The target is cobalamin biosynthesis protein CbiX from Acidimicrobiia.

Target sequence: MPEPDPSTAIVFVAHGSRADDANDAHVALAHALANRVAPAVYPAFLELAAPSIPDAIDSAVNGGATTVVVLPYFLHPGRHLREHIPEIVAAAADRHPDCDVVLGSAFGDDHALIDVLVDQVHRATDGRSAG

Starting minibinder sequence: SYRRQIDAYLGDLERLLKAGQVSRAHLELYASQAWRFSLAERFGGRPPPSPEAREEARRAFKAFLREAFARWDHPDAGALLEEFIRVFDEVDRQ

Structure prediction before any mutation:
């Protein structure tokens, strides 16, 4: 486990859901991520669940972060990724002029996702190819 | 600092408690990470030098939690503290 880094924080964003188990799954994923990275990880939701993205950014800055990376856990681009989340990040950067508040790449934009999908296909078809 | 980070996590938990939105997943995340930062604060980012030092750190962390939750103005703060400590003990047992 990497040594904790108190100067950098990740705000790990899901859309949010009325289904509590979906929101809990996002928090559990944040926990798994936090065990593998040096920065603190703050789960956040765009809608329907706490904490909100602005509140999570404020918490991270209050926790001593001088860099906050907002990391969207979204599979596909849409109005939220193109407009809503960038607006929230820009507003937070204005509120915290001594902190570098930046928007990271969305999960779905990462080229490594294809490798994950290929592995899933291989596991799902493993043992069926011996014709 | 590590202490500010711990305080920020506990502040988030207090806000979630007031909103009625604390779940087991939150307790697991916050207990694990507050403990990780508490160890880093006490030992300068190095591992505890002995099992005895680690046990002393556990006692100090629990004392810190009791003091922090006691400052919360919420009728369920005491019950949440007891659940948080149970989860902490489970997480630390690995």

All structures here are computed, so every effect on binding is a prediction rather than a measurement.

## Trial 1

Problem: What does Y2N+S32M+R36D, spanning the binder's first two helices, do to the starting design?

Solution: Predicted affinity falls sharply. Originally, binder Y2 rests on target P4 and P6, S32 hydrogen-bonds to target H31, and R36 bonds to the target backbone at P2, A34 and V37. The variant cannot be placed reliably, so its contacts are unknown. Aspartate cannot donate arginine's hydrogen bonds, which may contribute. The starting design remains the reference, on which the next mutations are made.

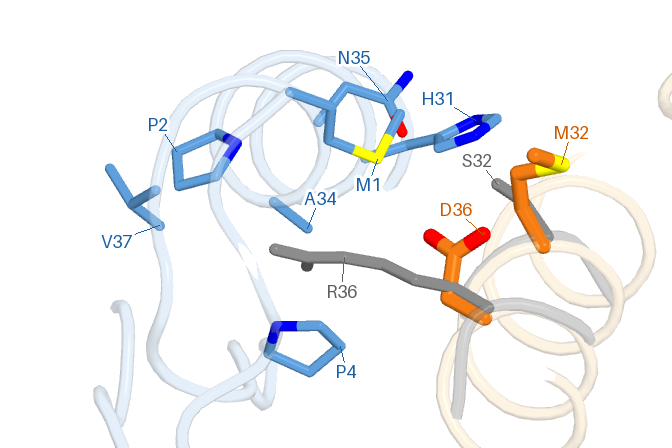
R36D and S32M, overlaid on the starting pose near target M1, P2, P4, H31, A34, N35 and V37, with old side chains gray, new ones orange and target residues blue. Throughout, dashed lines are the polar contacts of just the one model drawn; the text counts only contacts that most of the models share.

## Trial 2

Problem: How does Y2F+D12H+G45N, in helix 1 and a loop, compare with the reference?

Solution: It is predicted to be deleterious and is dropped. Binder F2 keeps tyrosine's proline contacts, and N45 gains a hydrogen bond to target E3. However, binder H12 trades a bond to target S59 for contact with P51, and binder Q5 loses its bond to target Y42. These losses may outweigh the gains, though no mutation is isolated.

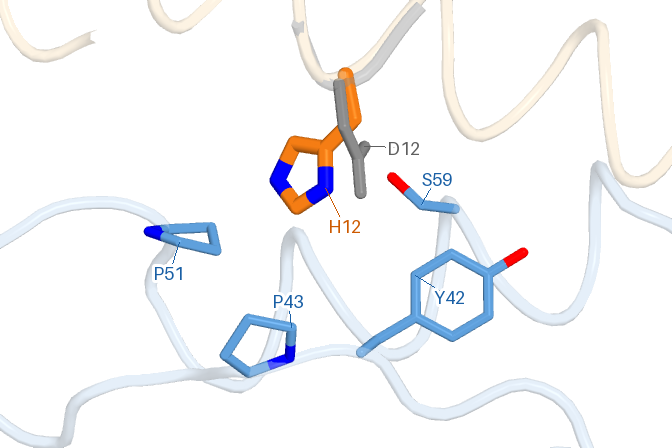
D12H beside target Y42, P43, P51 and S59.

## Trial 3

Problem: What follows from R4S+R15L+S32K, in helices 1 and 2?

Solution: Predicted affinity falls, so the reference stands. Binder S4 still touches target G63 but lacks arginine's bonds to the V61 and N62 backbone. Binder L15 loses target S59, and K32 meets target H31 without serine's hydrogen bond. With three sites disturbed together, the costly change cannot be identified.

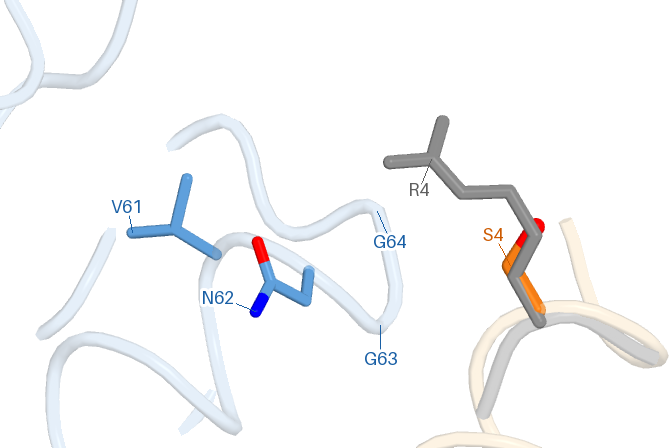
R4S near target V61, N62, G63 and G64.

## Trial 4

Problem: What is the effect of R15Q alone, in helix 1?

Solution: It is predicted to be neutral and is not kept. Arginine's hydrogen bond to target S59 disappears, and glutamine finds no lasting partner. That bond apparently adds little, as is common for flexible side chains that water can satisfy equally well.

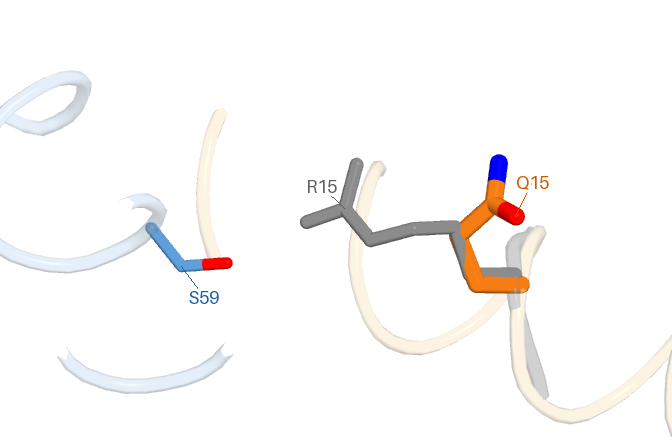
R15Q with target S59.

## Trial 5

Problem: Does S1G, at the binder's N-terminus, make a difference?

Solution: Predicted affinity holds steady, and the reference is unchanged. Serine and glycine both only graze target P6 and G63, so there seems to be little interaction to lose.

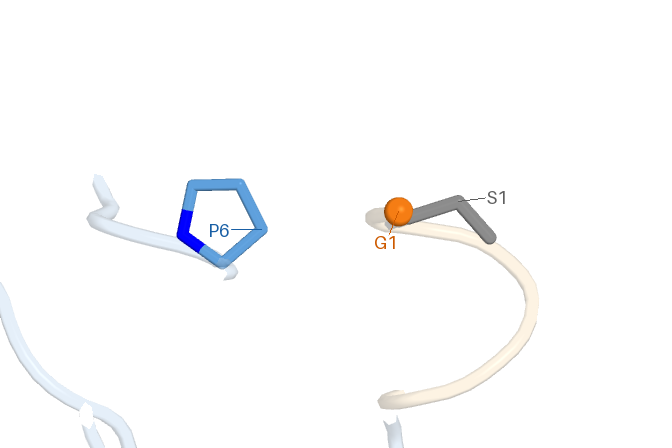
S1G near target P6.

## Trial 6

Problem: D12E lengthens an acidic side chain in helix 1 by one carbon. What happens?

Solution: Predicted affinity rises. Glutamate keeps aspartate's hydrogen bond to target S59 and also packs against target Y42 and S59, while binder F37 gains contact with target P6. The extra reach probably lets the side chain lie against the surface without giving up its polar partner. D12E enters the reference.

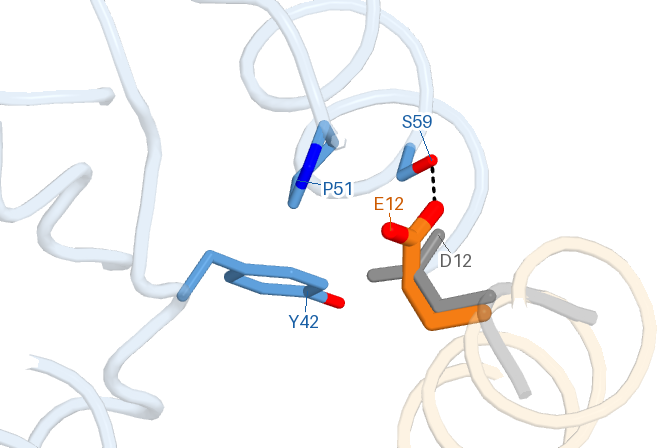
D12E with target Y42, P51 and S59.

## Trial 7

Problem: How does the design respond when D76N removes a charge from helix 4?

Solution: The mutation is predicted to be neutral and is left out. Neither residue makes persistent contact with the target, which likely explains the indifference.

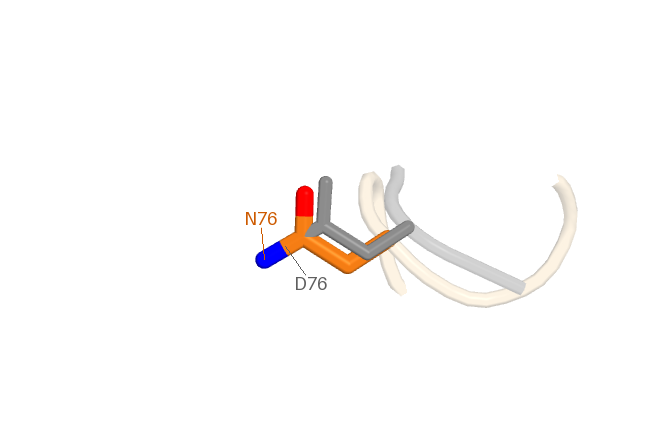
D76N, with no target residue near enough to draw.

## Trial 8

Problem: What comes of L29F, which puts an aromatic ring in helix 2?

Solution: It is predicted to be beneficial. Leucine lies against target V27, H31 and P43; phenylalanine keeps these and adds A30. Its broader ring plausibly fills this largely nonpolar patch between helix and strand more fully. Elsewhere, binder Y2 gains a bond to the target P4 backbone, while binder Y9 and F37 lose contact with target A40 and P6, respectively. L29F is carried forward.

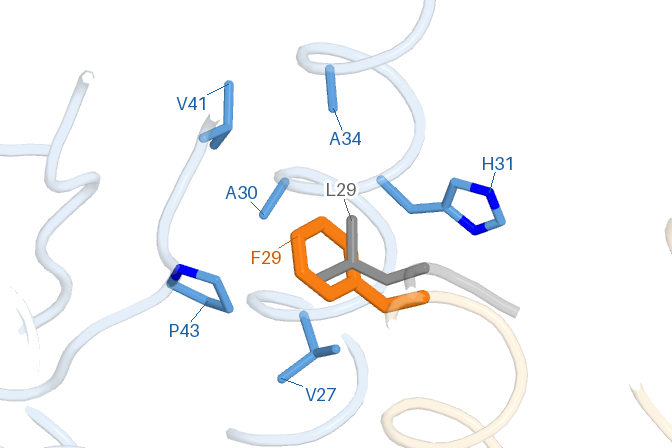
L29F among target V27, A30, H31, A34, V41 and P43.

## Trial 9

Problem: Q33R adds a positive charge to helix 2. Which way does predicted affinity move?

Solution: It falls, and Q33 stays. Arginine retains glutamine's contact with target A34 and bond to N35, and adds a bond to the A34 backbone. Meanwhile, binder R36 loses its bonds to the target backbone at A34 and V37. The two arginines may compete for the same site, so that a local gain costs a neighbor more.

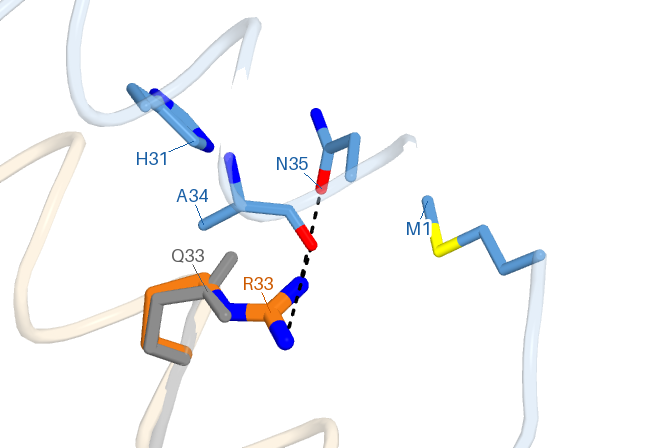
Q33R near target M1, H31, A34 and N35.

## Trial 10

Problem: How does R4Q+R36L+G45N, across two helices and a loop, fare?

Solution: It is predicted to be strongly deleterious and is discarded. Binder L36 still touches target M1 and P4 but cannot bond to the backbone of P2, A34 and V37. Binder Q4 loses the bonds to target V61 and N62, while N45 settles against target E3. Losing R36 is a plausible cause, though this combination cannot establish it.

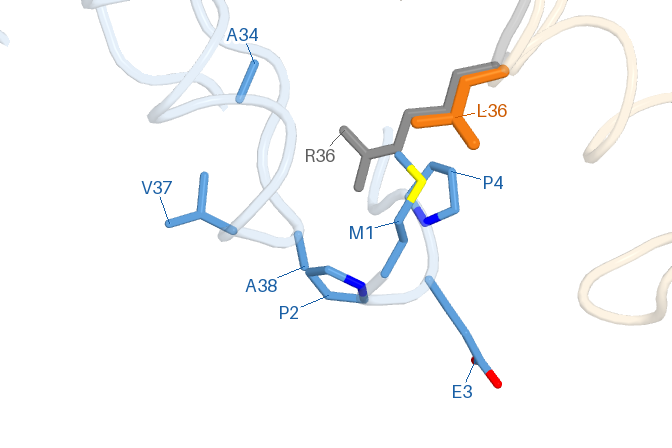
R36L with target M1, P2, E3, P4, A34, V37 and A38.

## Trial 11

Problem: What results from R15Q+H26R+W35F, in helices 1 and 2?

Solution: Predicted affinity rises, and all three mutations join the reference. Binder R26 keeps histidine's contact with target V27 and reaches the A50 backbone with a new hydrogen bond. Binder Q21 also gains packing against target A50. Binder Q15 gives up the bond to target S59, and position 35 has no stable target contact before or after. Since R15Q alone appears neutral, H26R is the likeliest contributor, but W35F cannot be excluded.

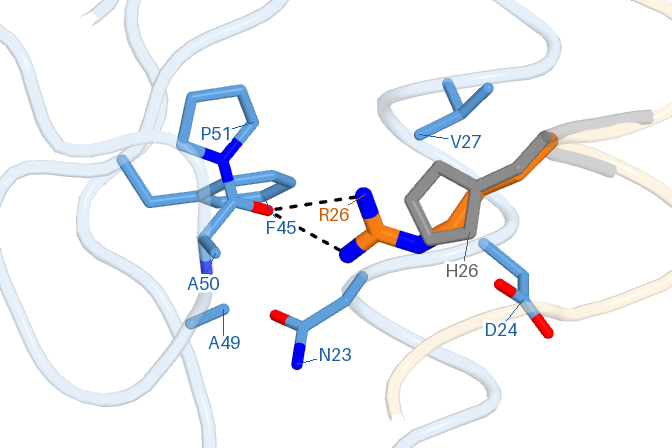
H26R among target N23, D24, V27, F45, A49, A50 and P51.

## Trial 12

Problem: What does R36Y, in helix 2, do on its own?

Solution: Predicted affinity falls steeply, so R36 is retained. Tyrosine lies against target M1 and P4 and keeps the bond to the P2 backbone, but loses those to A34 and V37. A single hydroxyl evidently cannot replace a guanidinium group, which can donate to several backbone carbonyls at once.

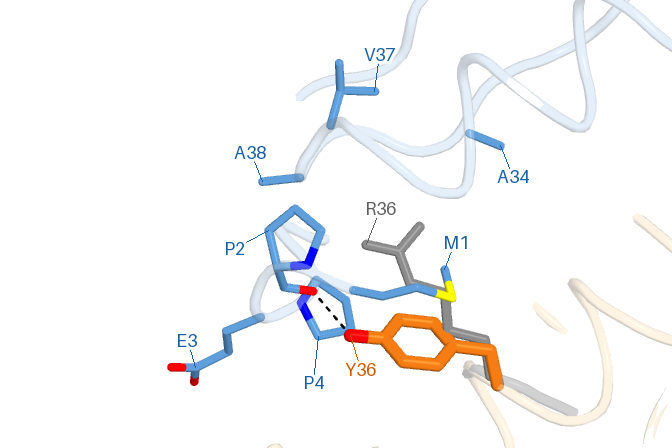
R36Y beside target M1, P2, E3, P4, A34, V37 and A38.

## Trial 13

Problem: R4Y makes the same exchange in helix 1. What is its effect there?

Solution: It is predicted to be neutral and is not adopted. Tyrosine keeps contact with target G63 while losing the backbone bonds to V61 and N62, and binder Q21 loses its packing against target A50. These bonds seem dispensable, or the ring compensates for them.

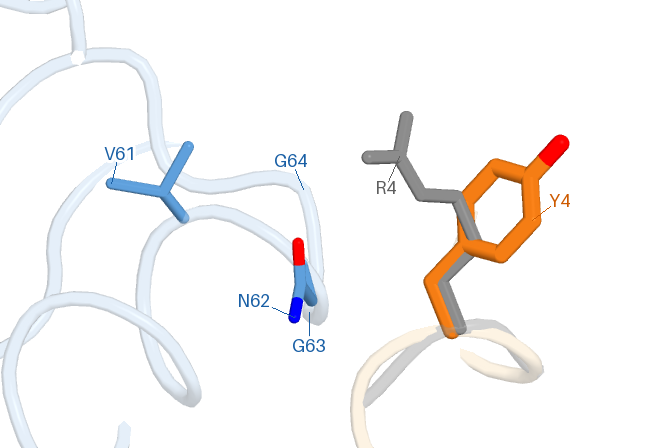
R4Y near target V61, N62, G63 and G64.

## Trial 14

Problem: What happens when E12L replaces a helix 1 acid with a hydrophobic residue?

Solution: Predicted affinity is essentially unchanged, and E12 remains. Leucine loses the hydrogen bond to target S59 but still packs against Y42 and S59 and adds P51. Binder R26 also gains a salt bridge to target D24. This suggests that packing matters more than charge at position 12, although the new contacts may offset a loss.

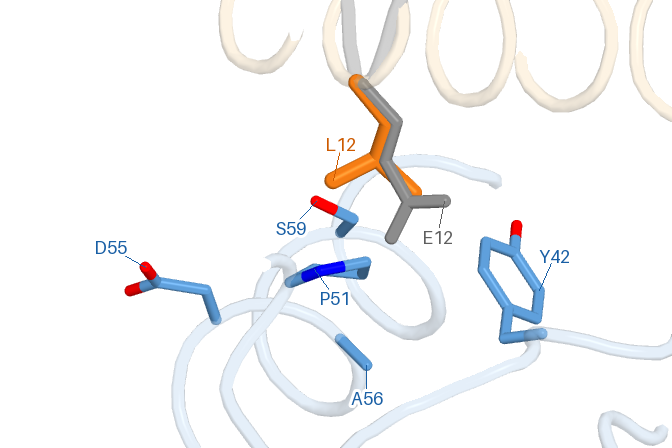
E12L with target Y42, P51, D55, A56 and S59.

## Trial 15

Problem: F29Y adds a hydroxyl to a ring in helix 2. How does it compare?

Solution: The mutation is predicted to be deleterious, so F29 stays. Tyrosine preserves the contacts with target V27, A30, H31 and P43 and adds a bond to the V41 backbone. The contacts alone do not explain the result; perhaps stripping water from the hydroxyl costs more than the bond repays.

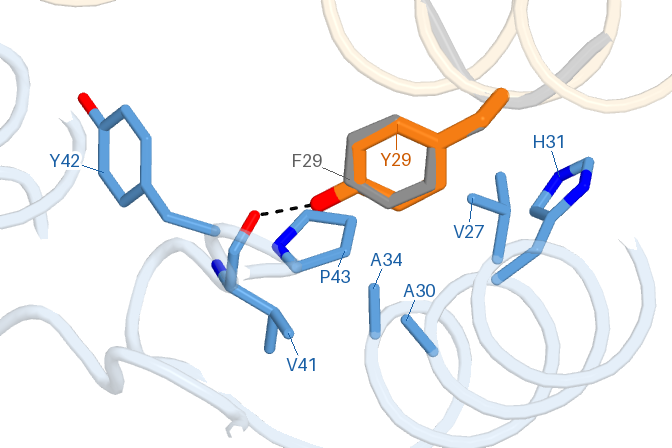
F29Y among target V27, A30, H31, A34, V41, Y42 and P43.

## Trial 16

Problem: What is the outcome of Q5E+E28S+F29M, in helices 1 and 2?

Solution: Predicted affinity falls by a wide margin, and the reference stands. Binder E5 keeps its hydrogen bonds to target Y42 and G63, but its packing shifts from A40 and Y42 to P6 and G63. Binder position 28 only brushes target H31 either way, and M29 keeps the ring's partners while adding target V41. A poorly accommodated charge or the loss of a rigid ring could be responsible, but the contacts do not settle it.

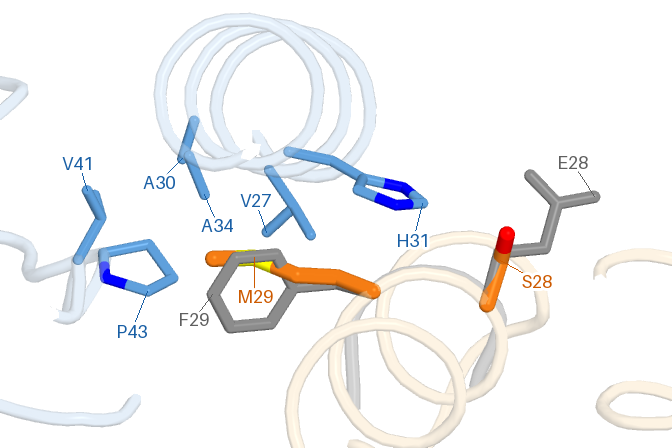
F29M and E28S near target V27, A30, H31, A34, V41 and P43.

## Trial 17

Problem: How does Q5W, which enlarges a helix 1 side chain, affect the design?

Solution: It is predicted to be deleterious and is not kept. Tryptophan spreads over target P6, A9, A40, Y42, G63 and A65 and bonds to the P6 and G63 backbone. However, glutamine's bond to target Y42 is gone, as is the bond from binder Q33 to target N35. A specific polar fit may matter more here than broad contact.

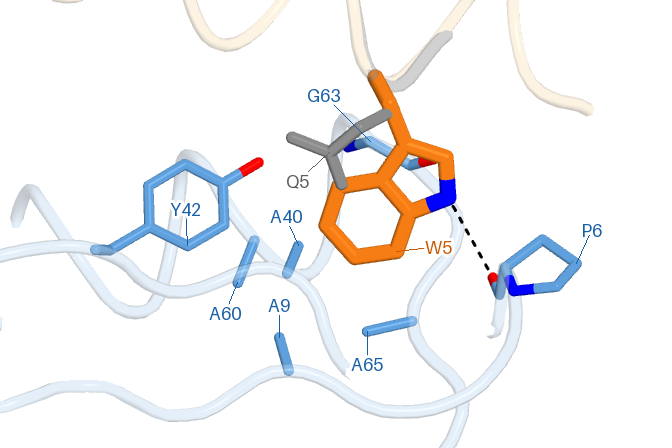
Q5W among target P6, A9, A40, Y42, A60, G63 and A65.

## What the target favors

The best design comes from trial 11 and carries D12E+R15Q+H26R+L29F+W35F. Its predicted affinity is far above that of the start, and its interface is modeled with confidence.

Final sequence: SYRRQIDAYLGELEQLLKAGQVSRARLEFYASQAFRFSLAERFGGRPPPSPEAREEARRAFKAFLREAFARWDHPDAGALLEEFIRVFDEVDRQ

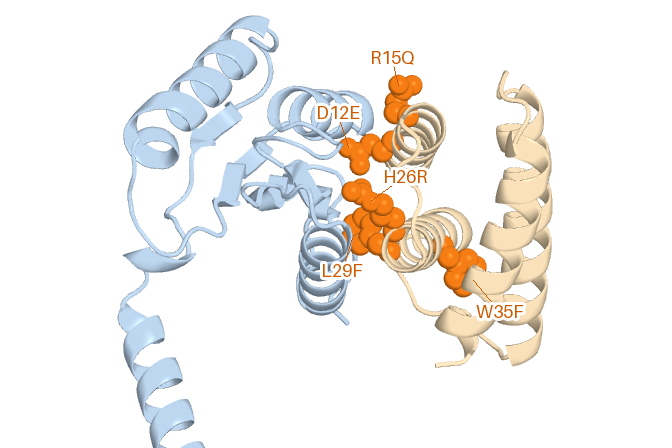
The final complex, with the target pale blue, the binder pale orange and side chains that differ from the start as orange spheres.

The predictions most clearly favor arginine at binder position 36, bonding to the target backbone at P2, A34 and V37, and phenylalanine at 29, covering target V27, A30, H31 and P43. They favor glutamine at 5, bonded to target Y42, and a side chain at 12 that packs against target Y42 and S59, whether glutamate or leucine. Arginine at 26, reaching the target A50 backbone, probably helps, though it is never tested alone.

Binder positions 1, 4, 15 and 76 tolerate the single mutations tried. The predictions argue against replacing R36, placing a second arginine nearby at 33, adding a hydroxyl to the ring at 29, or putting tryptophan at 5, even when such changes create new contacts.